Nanobody design against a PqqD family protein

The target was a PqqD family protein from an Omnitrophica bacterium, possibly a single domain of it. The site consisted of a strand, with its tyrosines and leucine, and neighboring helices that mix hydrophobic and charged side chains.

Target sequence: MDLSQRYTIDKDKVTYRIIDNEAVILNLDNGYYYSLNEVGTRIWEAIDKQKDLSQILNFLKEEHQLPERQLKSDLMGLVKDLEKEELIGTYEPQQRLAGLHKITA

Starting nanobody sequence: QVQLVESGGGSVQAGGSLRLSCAASGSTYRINTMAWFRQAPGKGREGVAVIQNGRPAYDAVKGRFTISQDNAKNTLYLQMNSLKPEDTAMYYCAAIASLLNPMNVVRPSFYNYWGQGTQVTVSS

Every structure and binding effect described here was computed, and however plausible, none was measured. Numbering is sequential along each chain rather than following an antibody scheme, and all swaps were in the nanobody.

At the start, the nanobody's CDR3 ran along the target strand, with N101 and M103 making backbone hydrogen bonds to target S35 and Y33. Nanobody L100 sat among target Y34, L36, D81, L82, E85 and L87, and L99 lay against target D74 and L78. Nanobody S98 and R107 hydrogen-bonded to target D81 and Y32, respectively, while R30 in CDR1 formed a salt bridge with target D74. The starting design served as the first running best.

Step 1. L99F, in CDR3, was predicted to bind worse than the running best. The phenylalanine kept the leucine's contacts with target D74 and L78 and reached further, to V39, G40 and I43. Touching more of the target did not help, perhaps because a rigid ring fits this spot less comfortably than leucine. L99 stayed.

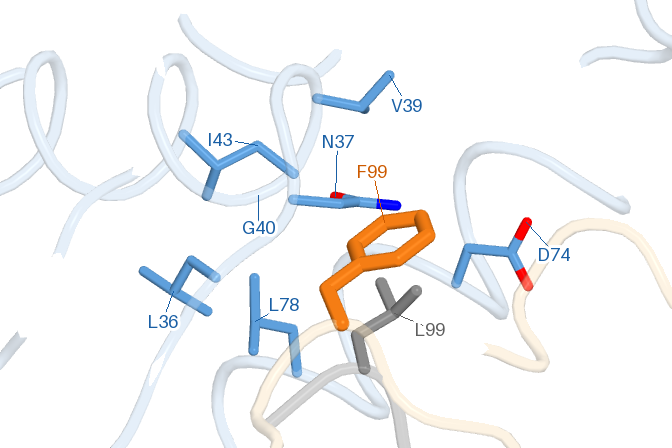
L99F near target V39, I43, D74 and L78, with the old side chain gray, the new one orange and target residues blue. The close-ups each come from a single predicted structure, whose polar contacts are dashed; a bond that most other predictions lack is treated as absent in the text.

Step 2. The CDR3 pair L100F and N101S was disfavored by the calculation and dropped. F100 added target L78 to the leucine's contacts, and S101 kept the backbone bond to target S35. Nanobody Y29, N32 and Q52 made new contacts around target S35 and N37, but the hydrogen bonds from S98 to target D81 and R107 to target Y32 disappeared. The larger ring may have shifted the binder, though the swaps were not separated.

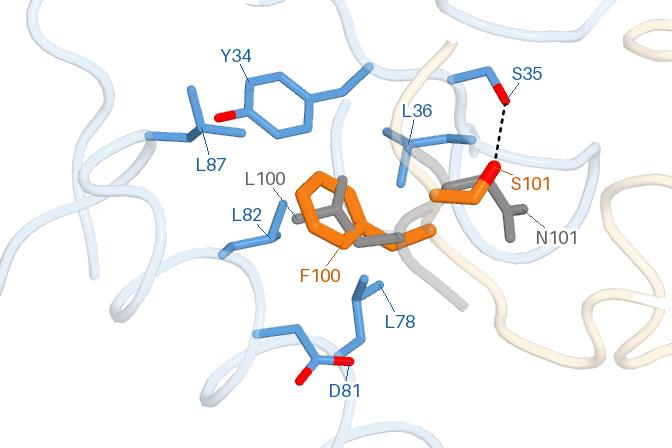
L100F and N101S with target Y34, S35, L36, L78 and L82.

Step 3. A97I with N101S, both in CDR3, made essentially no difference to predicted binding, and the running best stood. Position 97 had no lasting target contact with either side chain, and S101 again held the backbone bond to target S35. Nanobody L99 picked up target G40, while L100 lost target E85. Serine's apparent harmlessness here suggested that L100F had been the costly part of step 2.

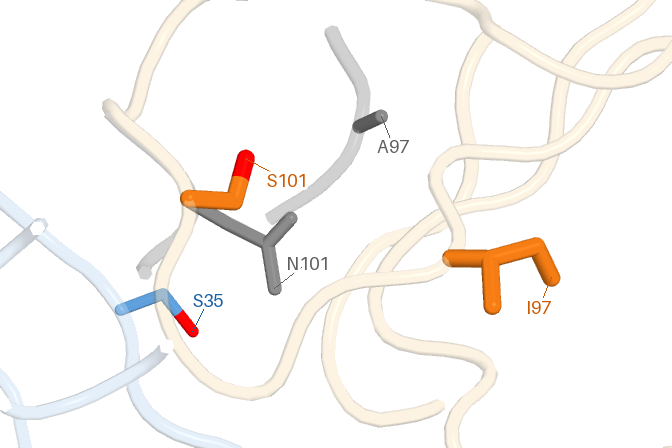
N101S and A97I, with target S35.

Step 4. With S98H and F110Y in CDR3, the design was predicted to bind far worse. S98 had hydrogen-bonded to target D81, and F110 had only grazed target Y32 and E85. The variant could not be placed reliably on the target, leaving no new contacts to interpret. Histidine may be too bulky to replace the serine, but the loss belonged to the pair, and neither swap was kept.

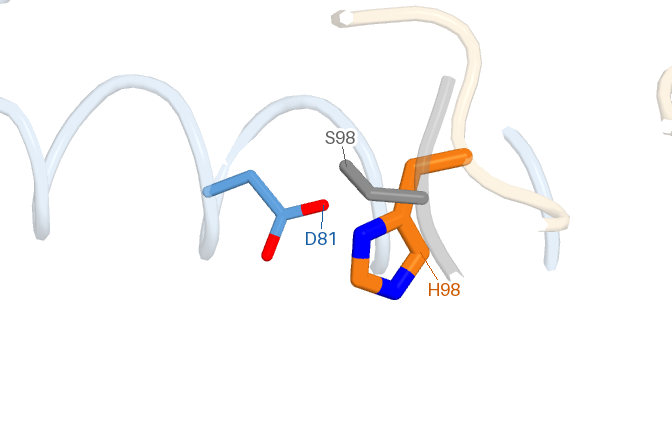
S98H beside target D81.

Step 5. P102A, in CDR3, left the prediction about level. Alanine touched target Y34 as proline had, although nanobody L100 lost its contact with target E85 and M103 its contact with target S35. The proline ring thus seemed dispensable when replaced by something small. P102 remained in the running best.

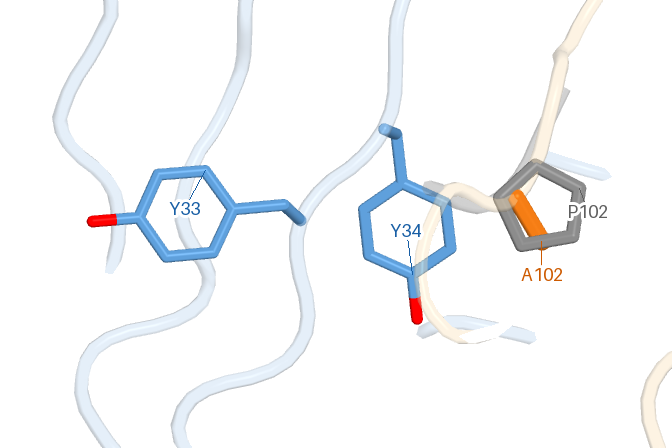
P102A next to target Y33 and Y34.

Step 6. The calculation favored S109R, in CDR3, and this became the running best. Serine had hardly reached target K84, whereas arginine lay against target Y32, formed a salt bridge with E85 and made a backbone hydrogen bond with K84. Nanobody Y29 also gained target Q70, while M103 lost target S35. A long, positive side chain plausibly suited this place because it could meet both an aromatic ring and a carboxylate.

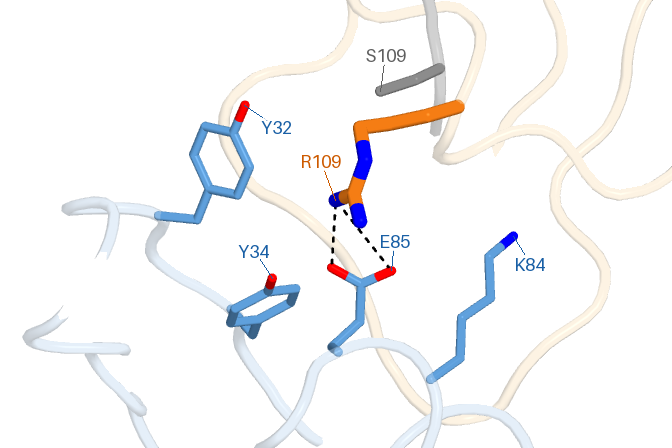
S109R with target Y32, Y34, K84 and E85.

Step 7. L99K and N101T, in CDR3, were together predicted to bind worse. Lysine kept the contact with target L78, added V39 and G40 and formed a salt bridge with D74, while threonine preserved the backbone bond to target S35. Nanobody R109 lost its hydrogen bond with target K84. The salt bridge may not have repaid the cost of bringing a charge into partly hydrophobic surroundings, though threonine could also have contributed. Both were discarded.

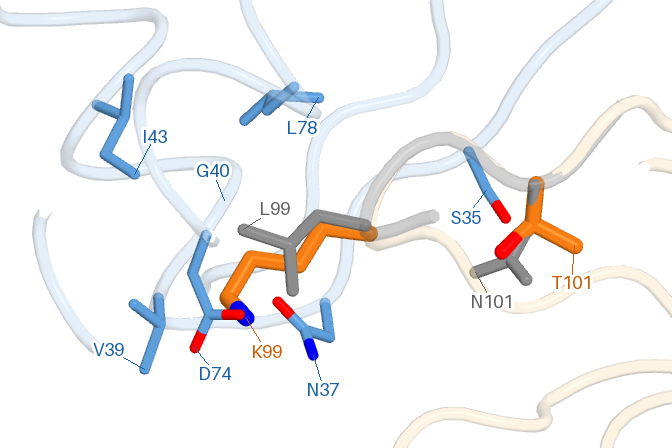
L99K and N101T near target S35, V39, G40, D74 and L78.

Step 8. V106D, in CDR3, was favored by the calculation and carried forward. Neither valine nor aspartate stayed in contact with the target. Elsewhere, nanobody N104 gained a hydrogen bond to the backbone of target Y33 and L99 regained target D74, while R107 no longer lay against target Y32. The benefit was probably indirect, perhaps through the loop's conformation or a more soluble side chain facing outward.

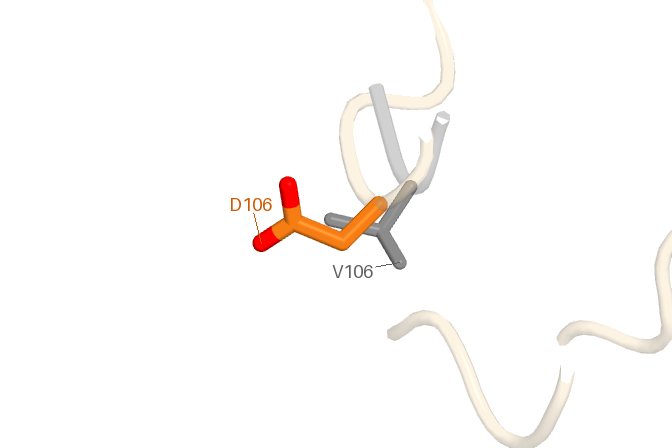
V106D, with no target residue close enough to be drawn.

Step 9. Combining L100F with F110L in CDR3 was strongly disfavored, and the running best was unchanged. L100 had occupied its pocket around target L36 and L82, and F110 had by now settled against target Y32, Y34 and E85. No trustworthy complex emerged for the variant. Enlarging one hydrophobic anchor while removing the ring from another may have upset the fit on both sides of target Y34.

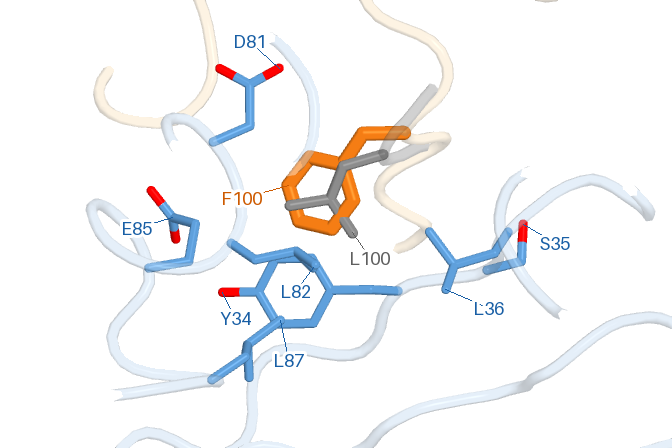
L100F among target Y34, L36, D81, L82, E85 and L87.

Step 10. Y29R in CDR1 with N101I in CDR3 was predicted to bind better, giving a new running best. Arginine retained the tyrosine's contact with target Q70 and added a salt bridge to D74. Isoleucine gave up an additional hydrogen bond that asparagine had made to target S35 but kept the backbone one, as serine and threonine had. The charge pair is an appealing explanation, although neither swap was tested alone.

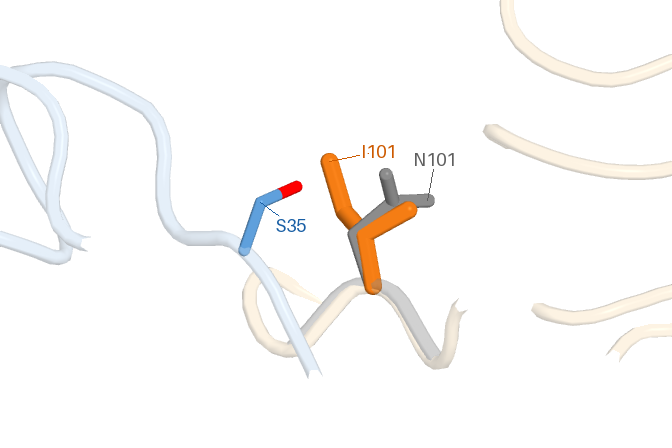
N101I beside target S35.

Step 11. R30P in CDR1 and L100V in CDR3 were disfavored as a pair and set aside. Proline abolished the salt bridge from position 30 to target D74, and valine kept target Y34, L36, D81 and L82 but fell short of E85 and L87. Nanobody R29 and L99 found new polar contacts with target D81, while L99 lost target D74 and R107 its hydrogen bond to target Y32. Either the missing charge or the underfilled pocket could account for the result.

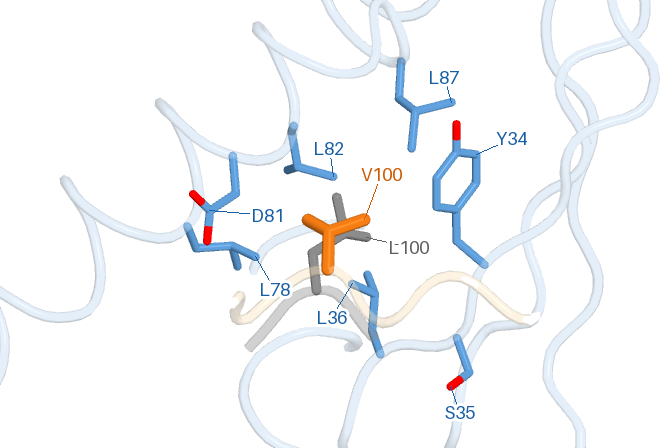
L100V with target Y34, L36, D81, L82 and L87.

Step 12. The calculation favored N53L in CDR2 together with R107L in CDR3, and both entered the running best. Position 53 made no persistent target contact before or after. At 107, a hydrogen bond to target Y32 gave way to nonpolar contact with the same tyrosine, and nanobody I101 now rested against target S35. Covering the ring may be worth more than bonding to it, but an indirect contribution from L53 could not be excluded.

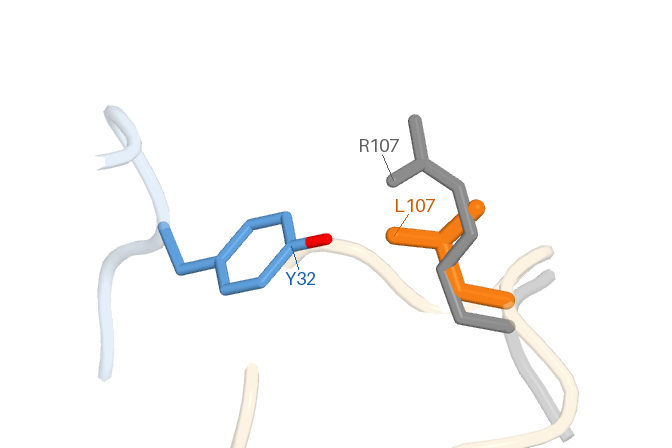
R107L next to target Y32.

Step 13. For A97L with P102R, both in CDR3, predicted binding was far worse. Leucine, like alanine, only brushed target D81. R102 kept the contact with target Y34 and formed a salt bridge with E85, but nanobody R109 lost its own bridge to that glutamate, and both L107 and R109 left target Y32. Nanobody R30 drew closer to target D74. The new arginine seemed to compete with the existing one, although L97 may have shared the blame. Neither was retained.

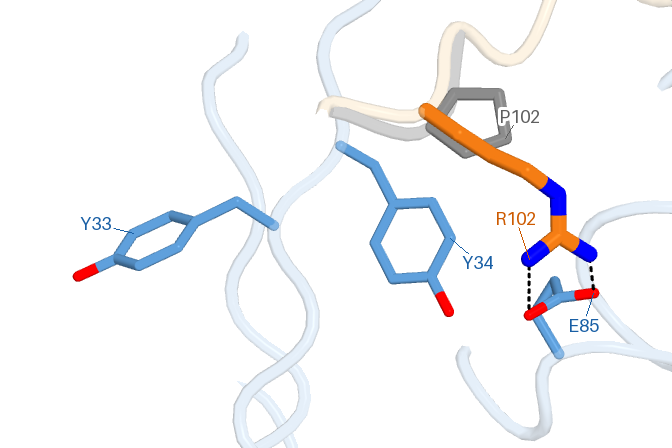
P102R near target Y33, Y34 and E85.

Step 14. F110Y, this time alone, was predicted to bind worse. Tyrosine gained a hydrogen bond to target Y34 and still touched Y34 and E85, but lost Y32. Nanobody R109 also left target Y32 while regaining its bond with K84, and N104 lost its bond to the target Y33 backbone. The added hydroxyl apparently disturbed the cluster around the target tyrosines, so F110 stayed.

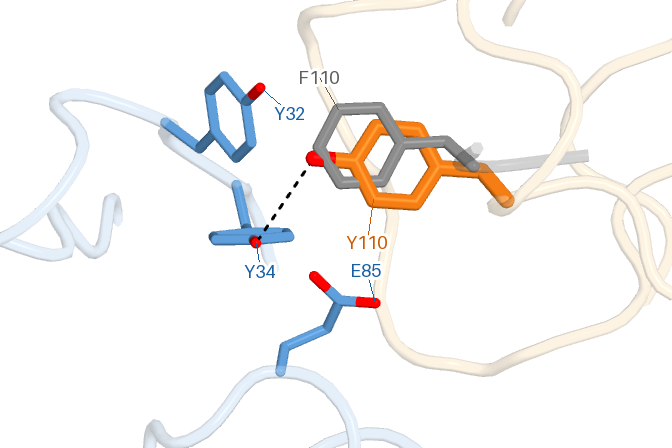
F110Y with target Y32, Y34 and E85.

Step 15. L100T and P102I, in CDR3, were heavily disfavored by the calculation. Threonine touched only target Y34 and L36, giving up D81, L82, E85 and L87. Isoleucine met target Y34 as proline had, and nanobody R29 lost target Q70. A short, polar side chain probably left much of the pocket empty, though I102 may have added to the cost. Neither swap went forward.

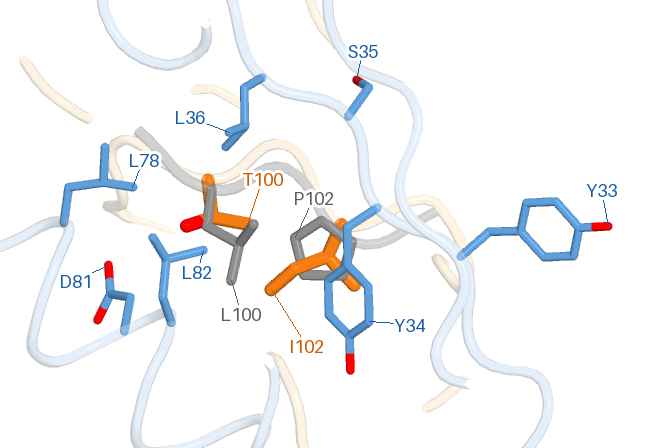
L100T and P102I near target Y33, Y34, L36, D81 and L82.

Step 16. L100D with P102L, at the same CDR3 positions, was predicted to bind far worse and was dropped. The calculation found no dependable arrangement to replace the pocket contacts of L100 and the contact of P102 with target Y34. Aspartate would put a negative charge among target leucines and near target D81 and E85, a likely penalty, but its effect was not separated from that of L102.

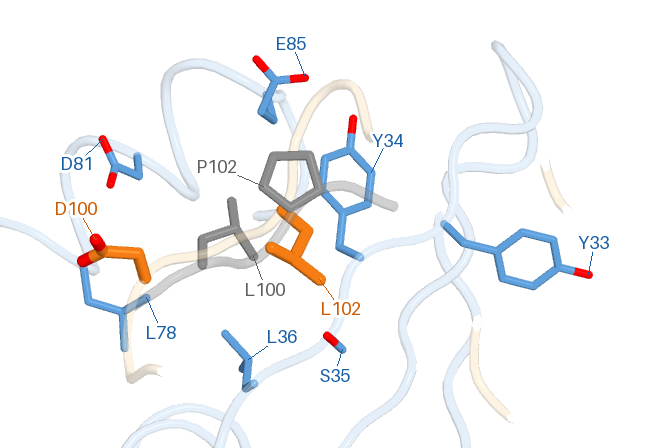
L100D and P102L with target Y34, L36, D81 and E85.

Step 17. Pairing P102I with F110Y in CDR3 was strongly disfavored, leaving the running best in place. I102 still touched target Y34, but Y110 lost that residue while keeping Y32 and E85, and nanobody L107 and R109 both came away from target Y32. Since F110Y alone had cost less, isoleucine appeared to add a penalty of its own, perhaps by crowding the space beside target Y34.

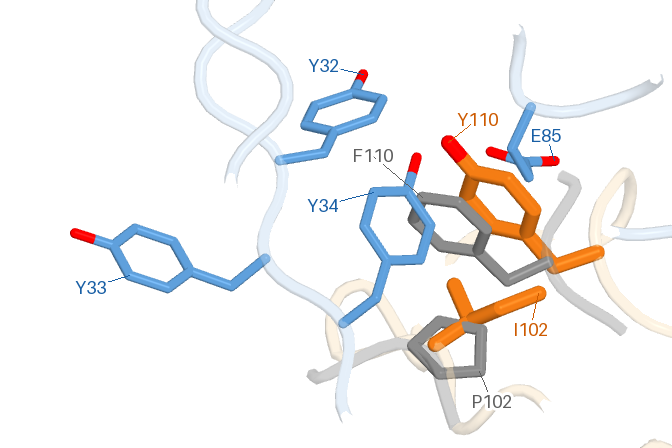
F110Y and P102I near target Y32, Y33, Y34 and E85.

Step 18. L99P, in CDR3, was predicted to bind worse and was not adopted. Proline kept target L78 but lost D74. Nanobody R29 lost both target Q70 and its salt bridge to D74, and I101 lost its side-chain contact with target S35. Proline's short reach and constrained backbone may have altered how the whole binder sat.

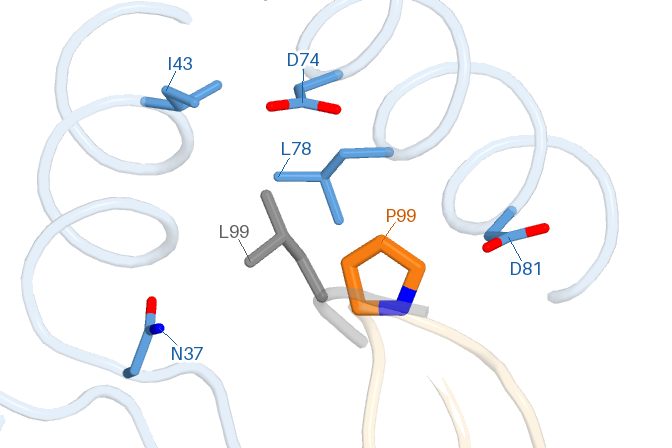
L99P with target I43, D74, L78 and D81.

The best design overall came from step 12. It carried Y29R, N53L, N101I, V106D, R107L and S109R, and was predicted to bind far better than the start, with a confidently modelled interface.

Final nanobody sequence: QVQLVESGGGSVQAGGSLRLSCAASGSTRRINTMAWFRQAPGKGREGVAVIQLGRPAYDAVKGRFTISQDNAKNTLYLQMNSLKPEDTAMYYCAAIASLLIPMNVDLPRFYNYWGQGTQVTVSS

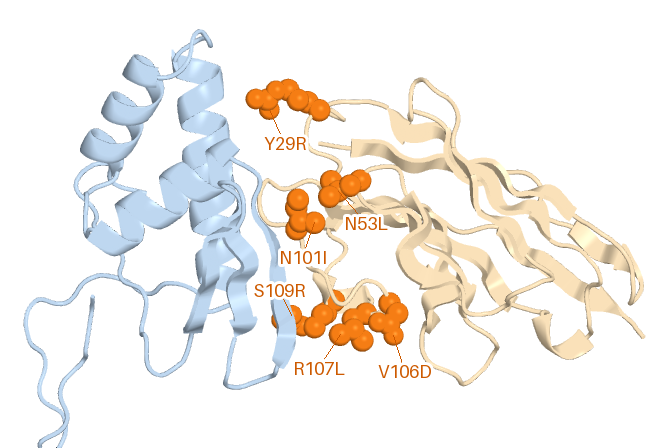
The whole final complex, with the target pale blue, the nanobody pale orange and side chains that differ from the start as orange spheres.

For this target, the predictions favor a CDR3 that pairs its backbone with the target strand through positions 101 and 103, with leucines at 99 and 100 against the neighboring helical surface. Larger, smaller and charged replacements for those leucines were all disfavored, although position 100 was only ever changed alongside another. Position 101 appears tolerant, since its backbone bond survived every side chain tried. Position 102 seems to need something compact, proline or alanine, and serine at 98 supplies a hydrogen bond to target D81.

Around target Y32 and Y34, the favored arrangement is phenylalanine at 110, leucine at 107 and an arginine at 109 that also reaches target E85. Arginines at 29 and 30 complement target D74, and aspartate at 106 is favored over valine without touching the target. The predictions argue against bulk at 102, a hydroxyl on the ring at 110 and polar residues in the pocket at 100. An extra salt bridge or hydrogen bond was no guarantee of better predicted binding, particularly when existing contacts were lost along with it.